Target, a phage tail assembly protein from Psychrobacter: MSKDTSAATIEELKEKDDATAPPALPINPDIETVEFDNPIIRGNLTIAEVNINKPKTGALRGLSLADLLKLDVDTVIKLVPRVSTPPLTENEVAALDPADFLSISTAVVGFFASKDQRAKARQEAETAKAEASPTA

Starting minibinder: SSRSRRIRRAKRAIRRLTQYLYRIIINAENGDDDDEDDDVAFFSADELRVMRAEAPANAKKLLRKVKSQ

Folding the sequences together gives this model.
């Protein structure tokens, strides 16, 4: 019983939880700002931070909410461009320092902590499934 | 050094992710305590099991990359 590997993995992450952690939800319900330790260089422009916006109806088109919530890297790379201001490219997201990638992943996942956002994501997934099969 | 700052930020990000995932998973498993019409089970039991197993593993993989740099 005490040797359940799956339960031990979950508990390991929970044990690192700090009682002083900030609130889980964004202060501005529509925007979460992510500052990069390693800014993105885009030609003459340096992007040291981005705003992650509340996902719009089509943000999860072709993507799985379950894949996002398990931190599938490919899913994060595809989603962040749709929800960032300024919009990042997939290549830029893929090239982020791993710590910055984690920060931006956290911000994106945080928008799905509310029931309203999960309901919208569910509707988008059902719509995308219907669209994916129209040519039979 | 900047390495220590990166590791601290990565650990904080993982703590926040764990809190978000825990909230999402618990709400999906238990239903909502609200009296409003509630979510139908949004995720299957198999999806919840996979998320519980794979999210921490993927987060640990990213943290290892942070520590190795």

All structures here were modeled, and the binding outcomes are predictions drawn from those models rather than measurements.

## Step 1

L62V/K65W was evaluated against the starting design, and the predicted effect on binding was unfavorable. In the binder's second helix, L62 had rested against target F101 and L102, and K65 against target P98. The variant could not be placed reliably on the target. Valine may have fallen short of that hydrophobic patch, or tryptophan may have crowded the proline. The starting design remained the current lead.

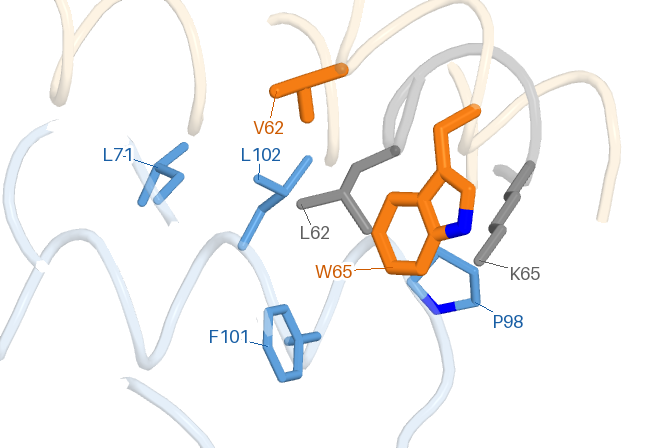
L62V/K65W near target L71, P98, F101 and L102, with old side chains gray, new ones orange and target residues blue. In every panel, a dashed line is a polar contact in that particular model; only those that persist from model to model count as bonds in the text.

## Step 2

My read on D35E/E36N was probably no real difference in predicted affinity. Both positions lay in the binder's loop and made no lasting contact with the target before or after, which likely explained the tolerance. Elsewhere, binder I24 lost touch with target F112. Neither replacement was kept.

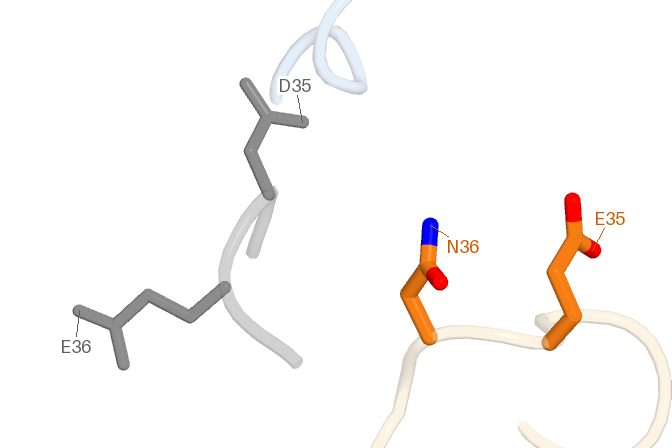
D35E/E36N, with the old binder overlaid on the new pose and no target residue close enough to draw.

## Step 3

I looked at A13Y, and the prediction was reduced binding. A13, in the binder's first helix, had sat against target L102 while its backbone hydrogen-bonded to target T106. With tyrosine, the model found no dependable binding position. The helix probably lay too close to the target here to admit an aromatic ring, and alanine stayed.

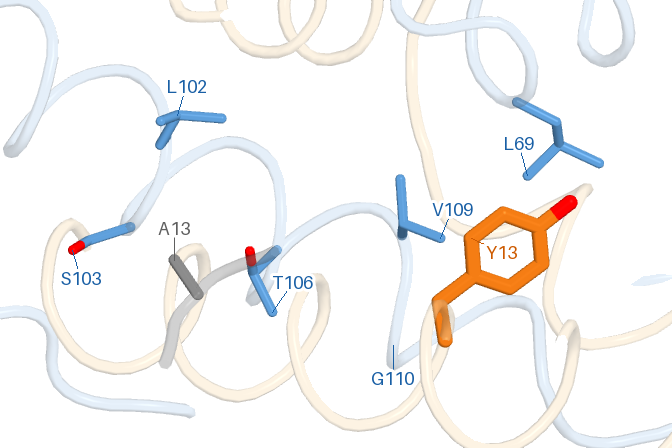
A13Y overlaid on the earlier design's pose, near target L102, S103 and T106.

## Step 4

In summary, L63I was a predicted setback. L63, in the second helix, had only grazed target L102, yet the variant's placement became uncertain. So faint a contact did not explain the result, although isoleucine's branching near the backbone may have suited the helix less well. Leucine was retained.

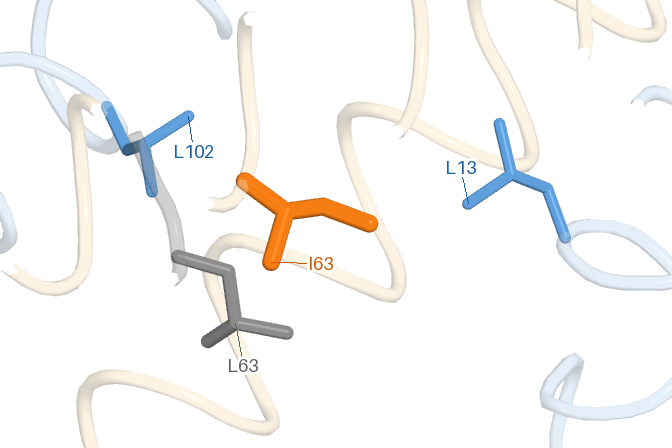
L63I overlaid on the earlier design's pose, near target L13 and L102.

## Step 5

F42W/E54W/K65Y was evaluated next, and the computed call was unfavorable. Binder F42, in the loop, had leaned on target L65 and R118. In the second helix, E54 had formed a salt bridge with target K70, and K65 had touched target P98. No reliable complex emerged. Added aromatic bulk or the loss of the charge pair could have been responsible, and none of the replacements was kept.

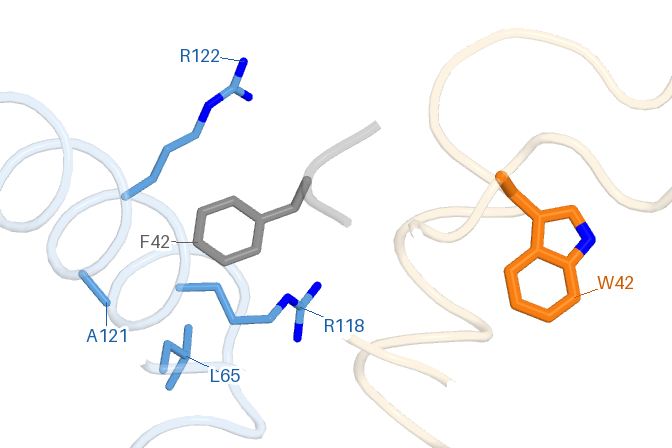
F42W overlaid on the earlier design's pose, near target L65, R118, A121 and R122.

## Step 6

My read on Y20F/M51I was a probable gain in predicted affinity. In the first helix, Y20 had lain across target T106, V109, G110 and A113, and had also touched target A24 and hydrogen-bonded to its backbone. Phenylalanine gave up A24 but held the rest, suggesting that the ring mattered more than the hydroxyl. In the second helix, M51 had met target L69, and isoleucine added target A66, plausibly a snugger fit to that nonpolar surface.

Elsewhere, binder R6 gained contact with target D37, and binder R16 eased away from target T106. Neither replacement could be credited alone, and both entered the current lead.

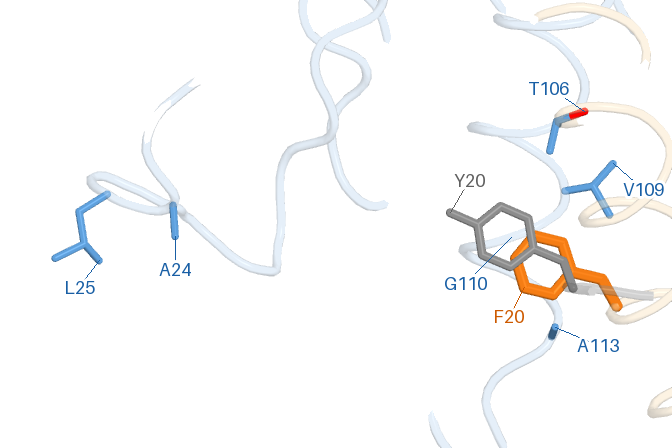
Y20F near target A24, T106, V109, G110 and A113.

## Step 7

I looked at R9S/R16E/E54A, and the prediction was sharply reduced binding. Binder R9 had formed a salt bridge with target D37 and a hydrogen bond to the backbone of target E35. Binder E54 had paired with target K70, while R16 only brushed target E32 and T106. The variant had no trustworthy placement. Removing charge pairs on both helices while bringing an acid near target E32 may have been too much together. The current lead stood.

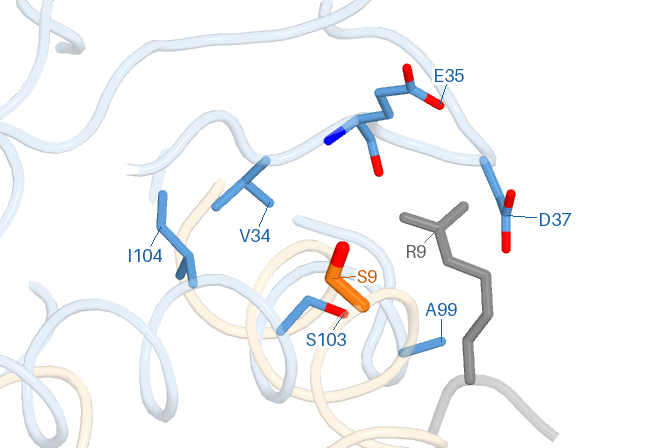
R9S overlaid on the earlier design's pose, near target E35, D37, A99 and S103.

## Step 8

D39I/E47L amounted to a large predicted setback. Binder D39, in the loop, had no persistent target contact in the current lead, while E47, in the second helix, lay against target A66. The model could not settle the variant on the target. The old contacts offered little explanation, though hydrophobic side chains may have been poorly suited to these probably exposed positions. Both acids stayed.

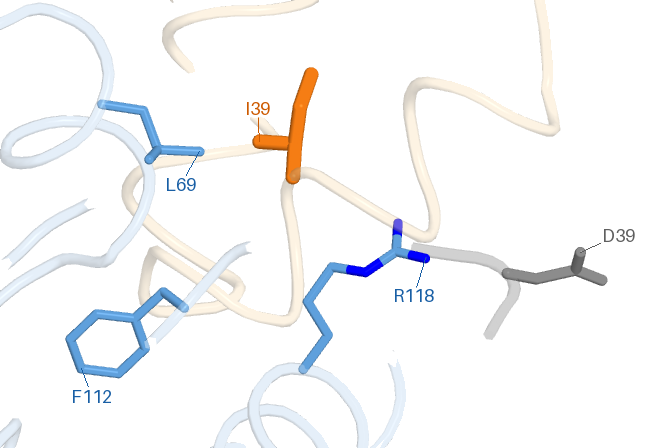
D39I overlaid on the earlier design's pose, near target L69, F112 and R118.

## Step 9

R23D was evaluated on its own, and the predicted effect was favorable. R23, in the first helix, had only skimmed target A113 and R118. Aspartate hydrogen-bonded to both the backbone and the side chain of target S114, and lay against target Q117. A short carboxylate seemed well matched to this polar loop, and it may also have relieved repulsion from target R118.

The binder shifted as well. Its F20 traded target V109 for Q117 and A121, and its L21 picked up V109. Binder I24 and F42 lost target R118 and R122, respectively. This design became the current lead.

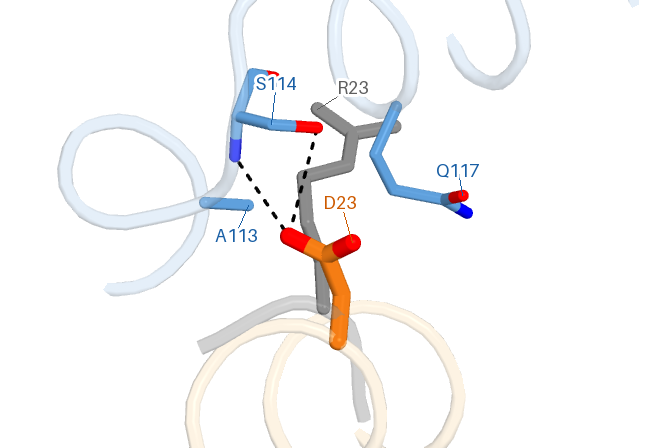
R23D near target A113, S114 and Q117, with the old binder overlaid on the new pose.

## Step 10

My read on F43I/I51M was probably a large loss in predicted affinity. Binder F43, in the loop, had covered target L65, A66 and L69, with binder I51 sharing the latter two. The resulting complex was too uncertain to interpret. Methionine at 51 had been compatible with the starting interface, so I suspected the loss of the broad phenyl ring, although the pair did not isolate it. Both were discarded.

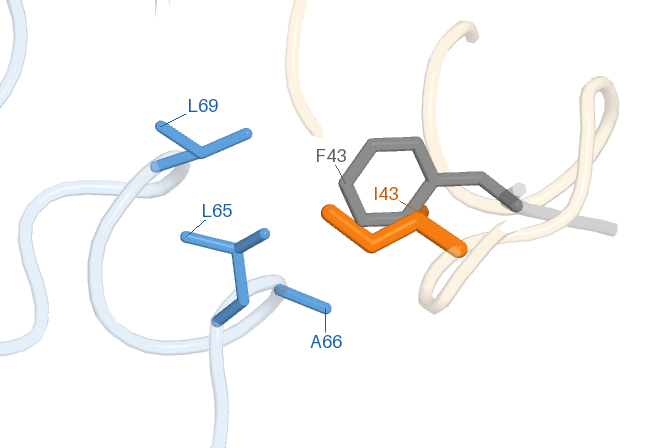
F43I overlaid on the earlier design's pose, near target L65, A66 and L69.

## Step 11

I looked at D35E alone, and it was predicted to leave binding about the same. Neither acid at this loop position held a steady contact with the target, in keeping with step 2. A salt bridge appeared between binder D39 and target K54 without an evident benefit. The current lead was unchanged.

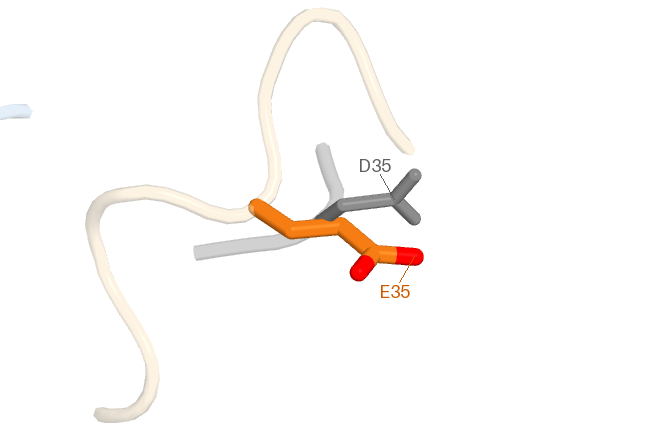
D35E, with no target residue close enough to draw.

## Step 12

In summary, R6L/R16F/D39E was a major predicted setback. Binder R6, early in the first helix, had touched target D37 and formed a salt bridge with target D97. Binder R16 had only fleetingly met target T106, A121 and A125, and D39 had no steady partner. The variant lacked a credible binding position. Leucine's inability to pair with an acid was the clearest chemical loss, but the other replacements may have contributed. None was carried forward.

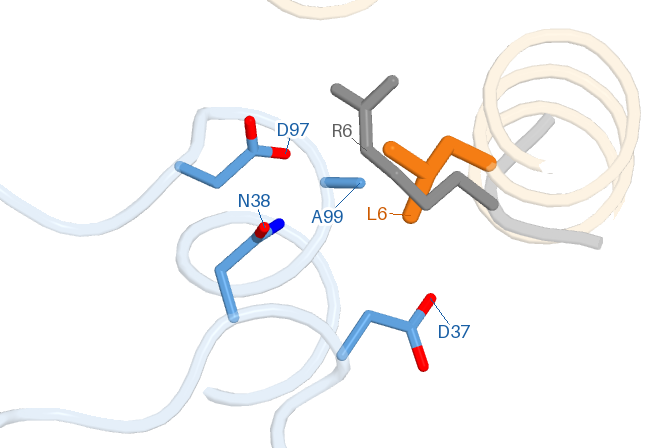
R6L near target D37, N38, D97 and A99.

## Step 13

I24R was evaluated, and the computed call was strongly unfavorable. I24, in the first helix, had nestled against target L69, F112 and A113. With arginine, the binder could not be positioned with confidence. A long, charged side chain probably fitted badly among these nonpolar residues and would have been costly to bury. Isoleucine stayed.

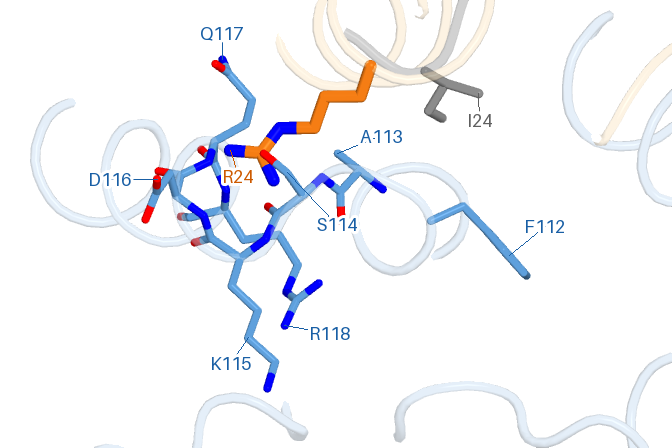
I24R overlaid on the earlier design's pose, near target F112, A113, S114 and R118.

## Step 14

My read on N27T/I51E/A55M was probably a steep drop in predicted affinity. Binder N27 had just brushed target S114. In the second helix, I51 had pressed against target A66 and L69, and A55 against target K70. No dependable complex formed in the model. Glutamate may have put charge on a hydrophobic patch, and methionine may have needed more room than alanine left. The current lead stood.

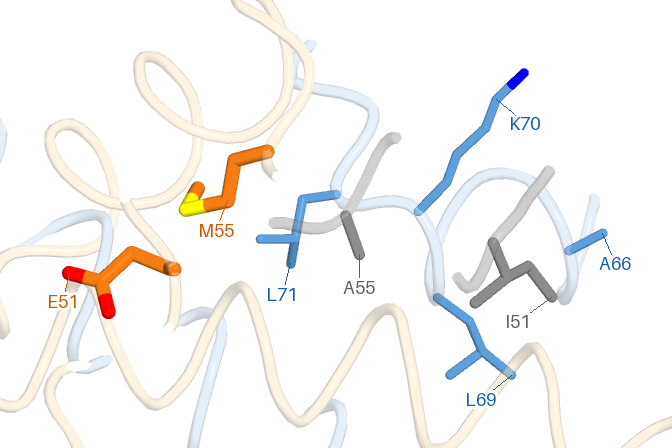
I51E/A55M overlaid on the earlier design's pose, near target A66, L69, K70 and L71.

## Step 15

I looked at Q19P/F20Y/I51M, and the prediction was greatly reduced binding. Binder Q19 had lightly touched target Q117 and E124. Binder F20 had spanned target T106, G110, A113, Q117, R118 and A121, and I51 had met target A66 and L69. The variant's placement was unresolved. Proline, which lacks a backbone hydrogen-bond donor, may have disrupted the first helix, but the other two replacements also undid the gain of step 6. All were dropped.

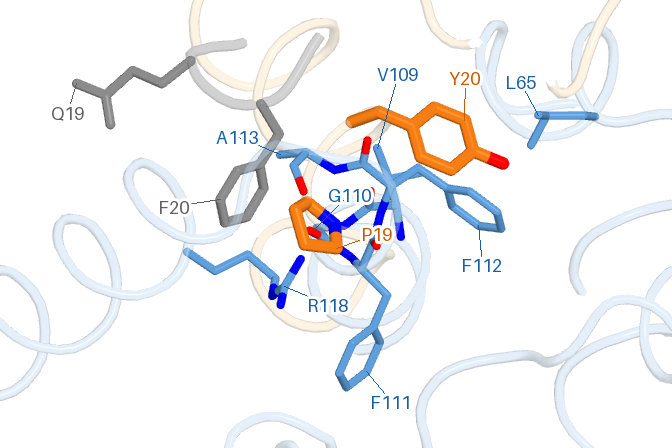
Q19P/F20Y overlaid on the earlier design's pose, near target V109, G110, A113 and R118.

## Step 16

A55L amounted to a large predicted setback. Binder A55 had sat against target K70, between the salt bridge from binder E54 and the backbone hydrogen bond from binder N58 to that same lysine. With leucine, the model offered no convincing arrangement. A larger side chain probably kept the second helix from approaching closely, which would also fit the methionine variant in step 14. Alanine was retained.

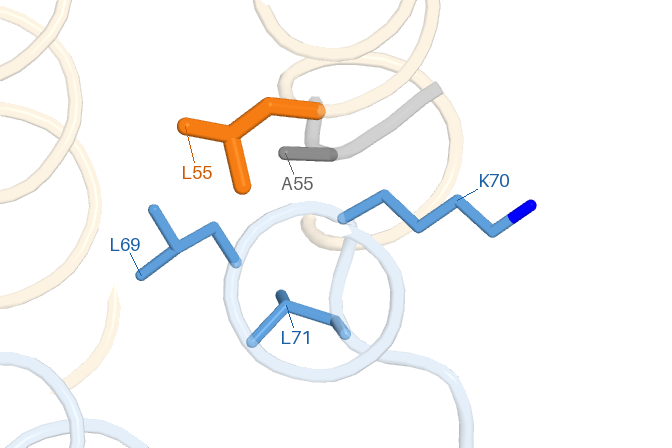
A55L overlaid on the earlier design's pose, near target L69, K70 and L71.

## Step 17

R9T/I26R/E36N was evaluated, and the predicted effect was strongly favorable. Binder R9 had lain against target D37 and formed a salt bridge with it. Threonine kept that contact, hydrogen-bonded to D37 instead, and also reached target A99. Nearby, binder R5 gained close contact with target D37, and binder A10 with target A99. Binder position 26 had no steady partner either way, and N36 gave up the slight touch that E36 had made with target K115.

The compact threonine may have let the first helix settle closer, with its hydroxyl serving the acid and its methyl the alanine. It was not isolated, however, and serine here had been part of the predicted loss in step 7. All three replacements entered the current lead.

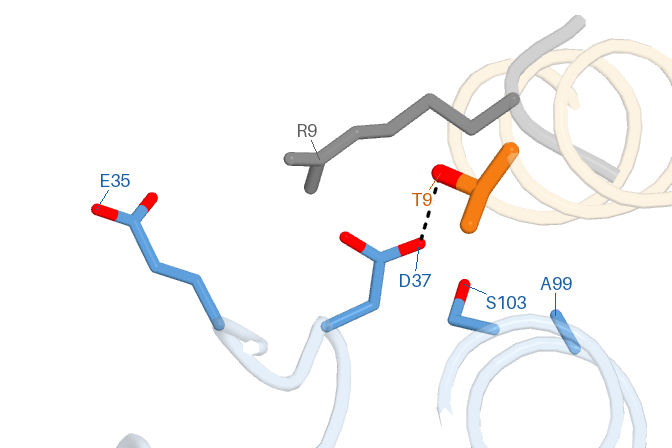
R9T near target E35, D37, A99 and S103.

## Step 18

My read on R6K/K11R/R12Q was probably a large loss in predicted affinity. Lysine at binder position 6 kept the salt bridge with target D97 but lost arginine's close contacts with D37 and D97. Binder T9 lost its hydrogen bond and contact with target D37, and binder R5 no longer lay against that residue. Positions 11 and 12 had no steady target contact before or after.

Arginine's broad guanidinium group may have organized this acidic corner in a way that charge alone could not, though indirect effects of the other replacements remained possible. None was kept.

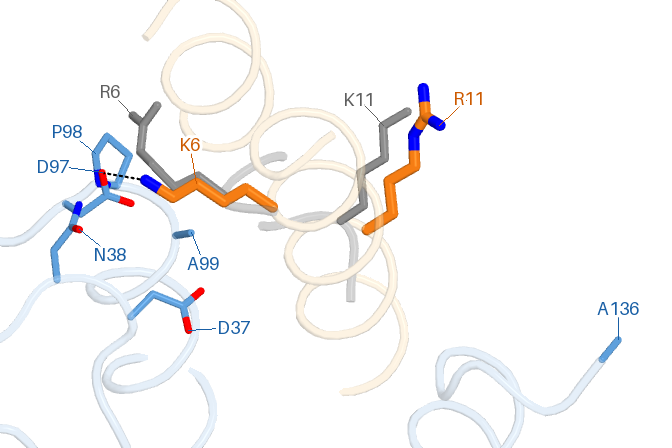
R6K/K11R near target D37, N38, D97, P98 and A99.

## What the predictions favored

The best design came from step 17. It carried R9T/Y20F/R23D/I26R/E36N/M51I and was predicted to bind far better than the start, with a confidently modeled interface.

Final sequence: SSRSRRIRTAKRAIRRLTQFLYDIIRNAENGDDDDNDDDVAFFSADELRVIRAEAPANAKKLLRKVKSQ

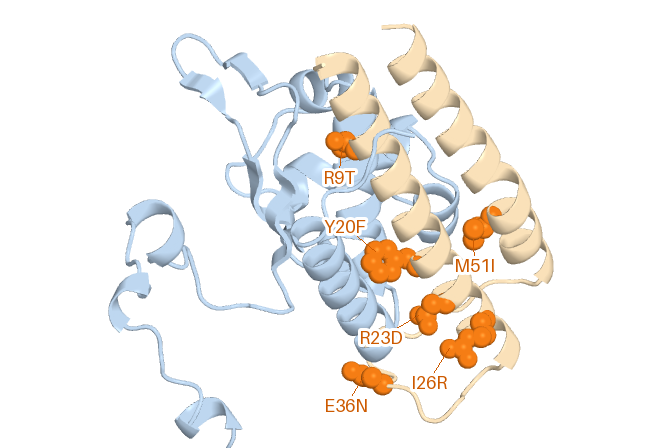
The whole final complex, with the target pale blue, the binder pale orange and side chains that differ from the start as orange spheres.

The predictions favored a hydrophobic center. Binder I14, L17 and L62 covered the target surface around L71, F101, L102 and V109, with V66 beside target P98 and A99. Binder L21, I24, F43 and I51 gathered around target L69, and the ring of F20 lay over target G110 and A113. Alanine was preferred at binder 13 and 55, where the helices approached target L102 and K70.

At the edges, the predictions favored specific polar partners. Binder R5, R6 and T9 served target D37 and D97, binder D23 hydrogen-bonded to target S114, and binder E54 and N58 held target K70. Of the replacements kept, only R23D was tested alone.

Single replacements argued against bulk at binder 13 or 55, arginine at 24 and isoleucine at 63. Combined replacements suggested, less firmly, avoiding the loss of R6, F43 or E54, an acid at 51 and proline within the first helix. Swapping one acid for the other at loop position 35, away from the target, made no predicted difference.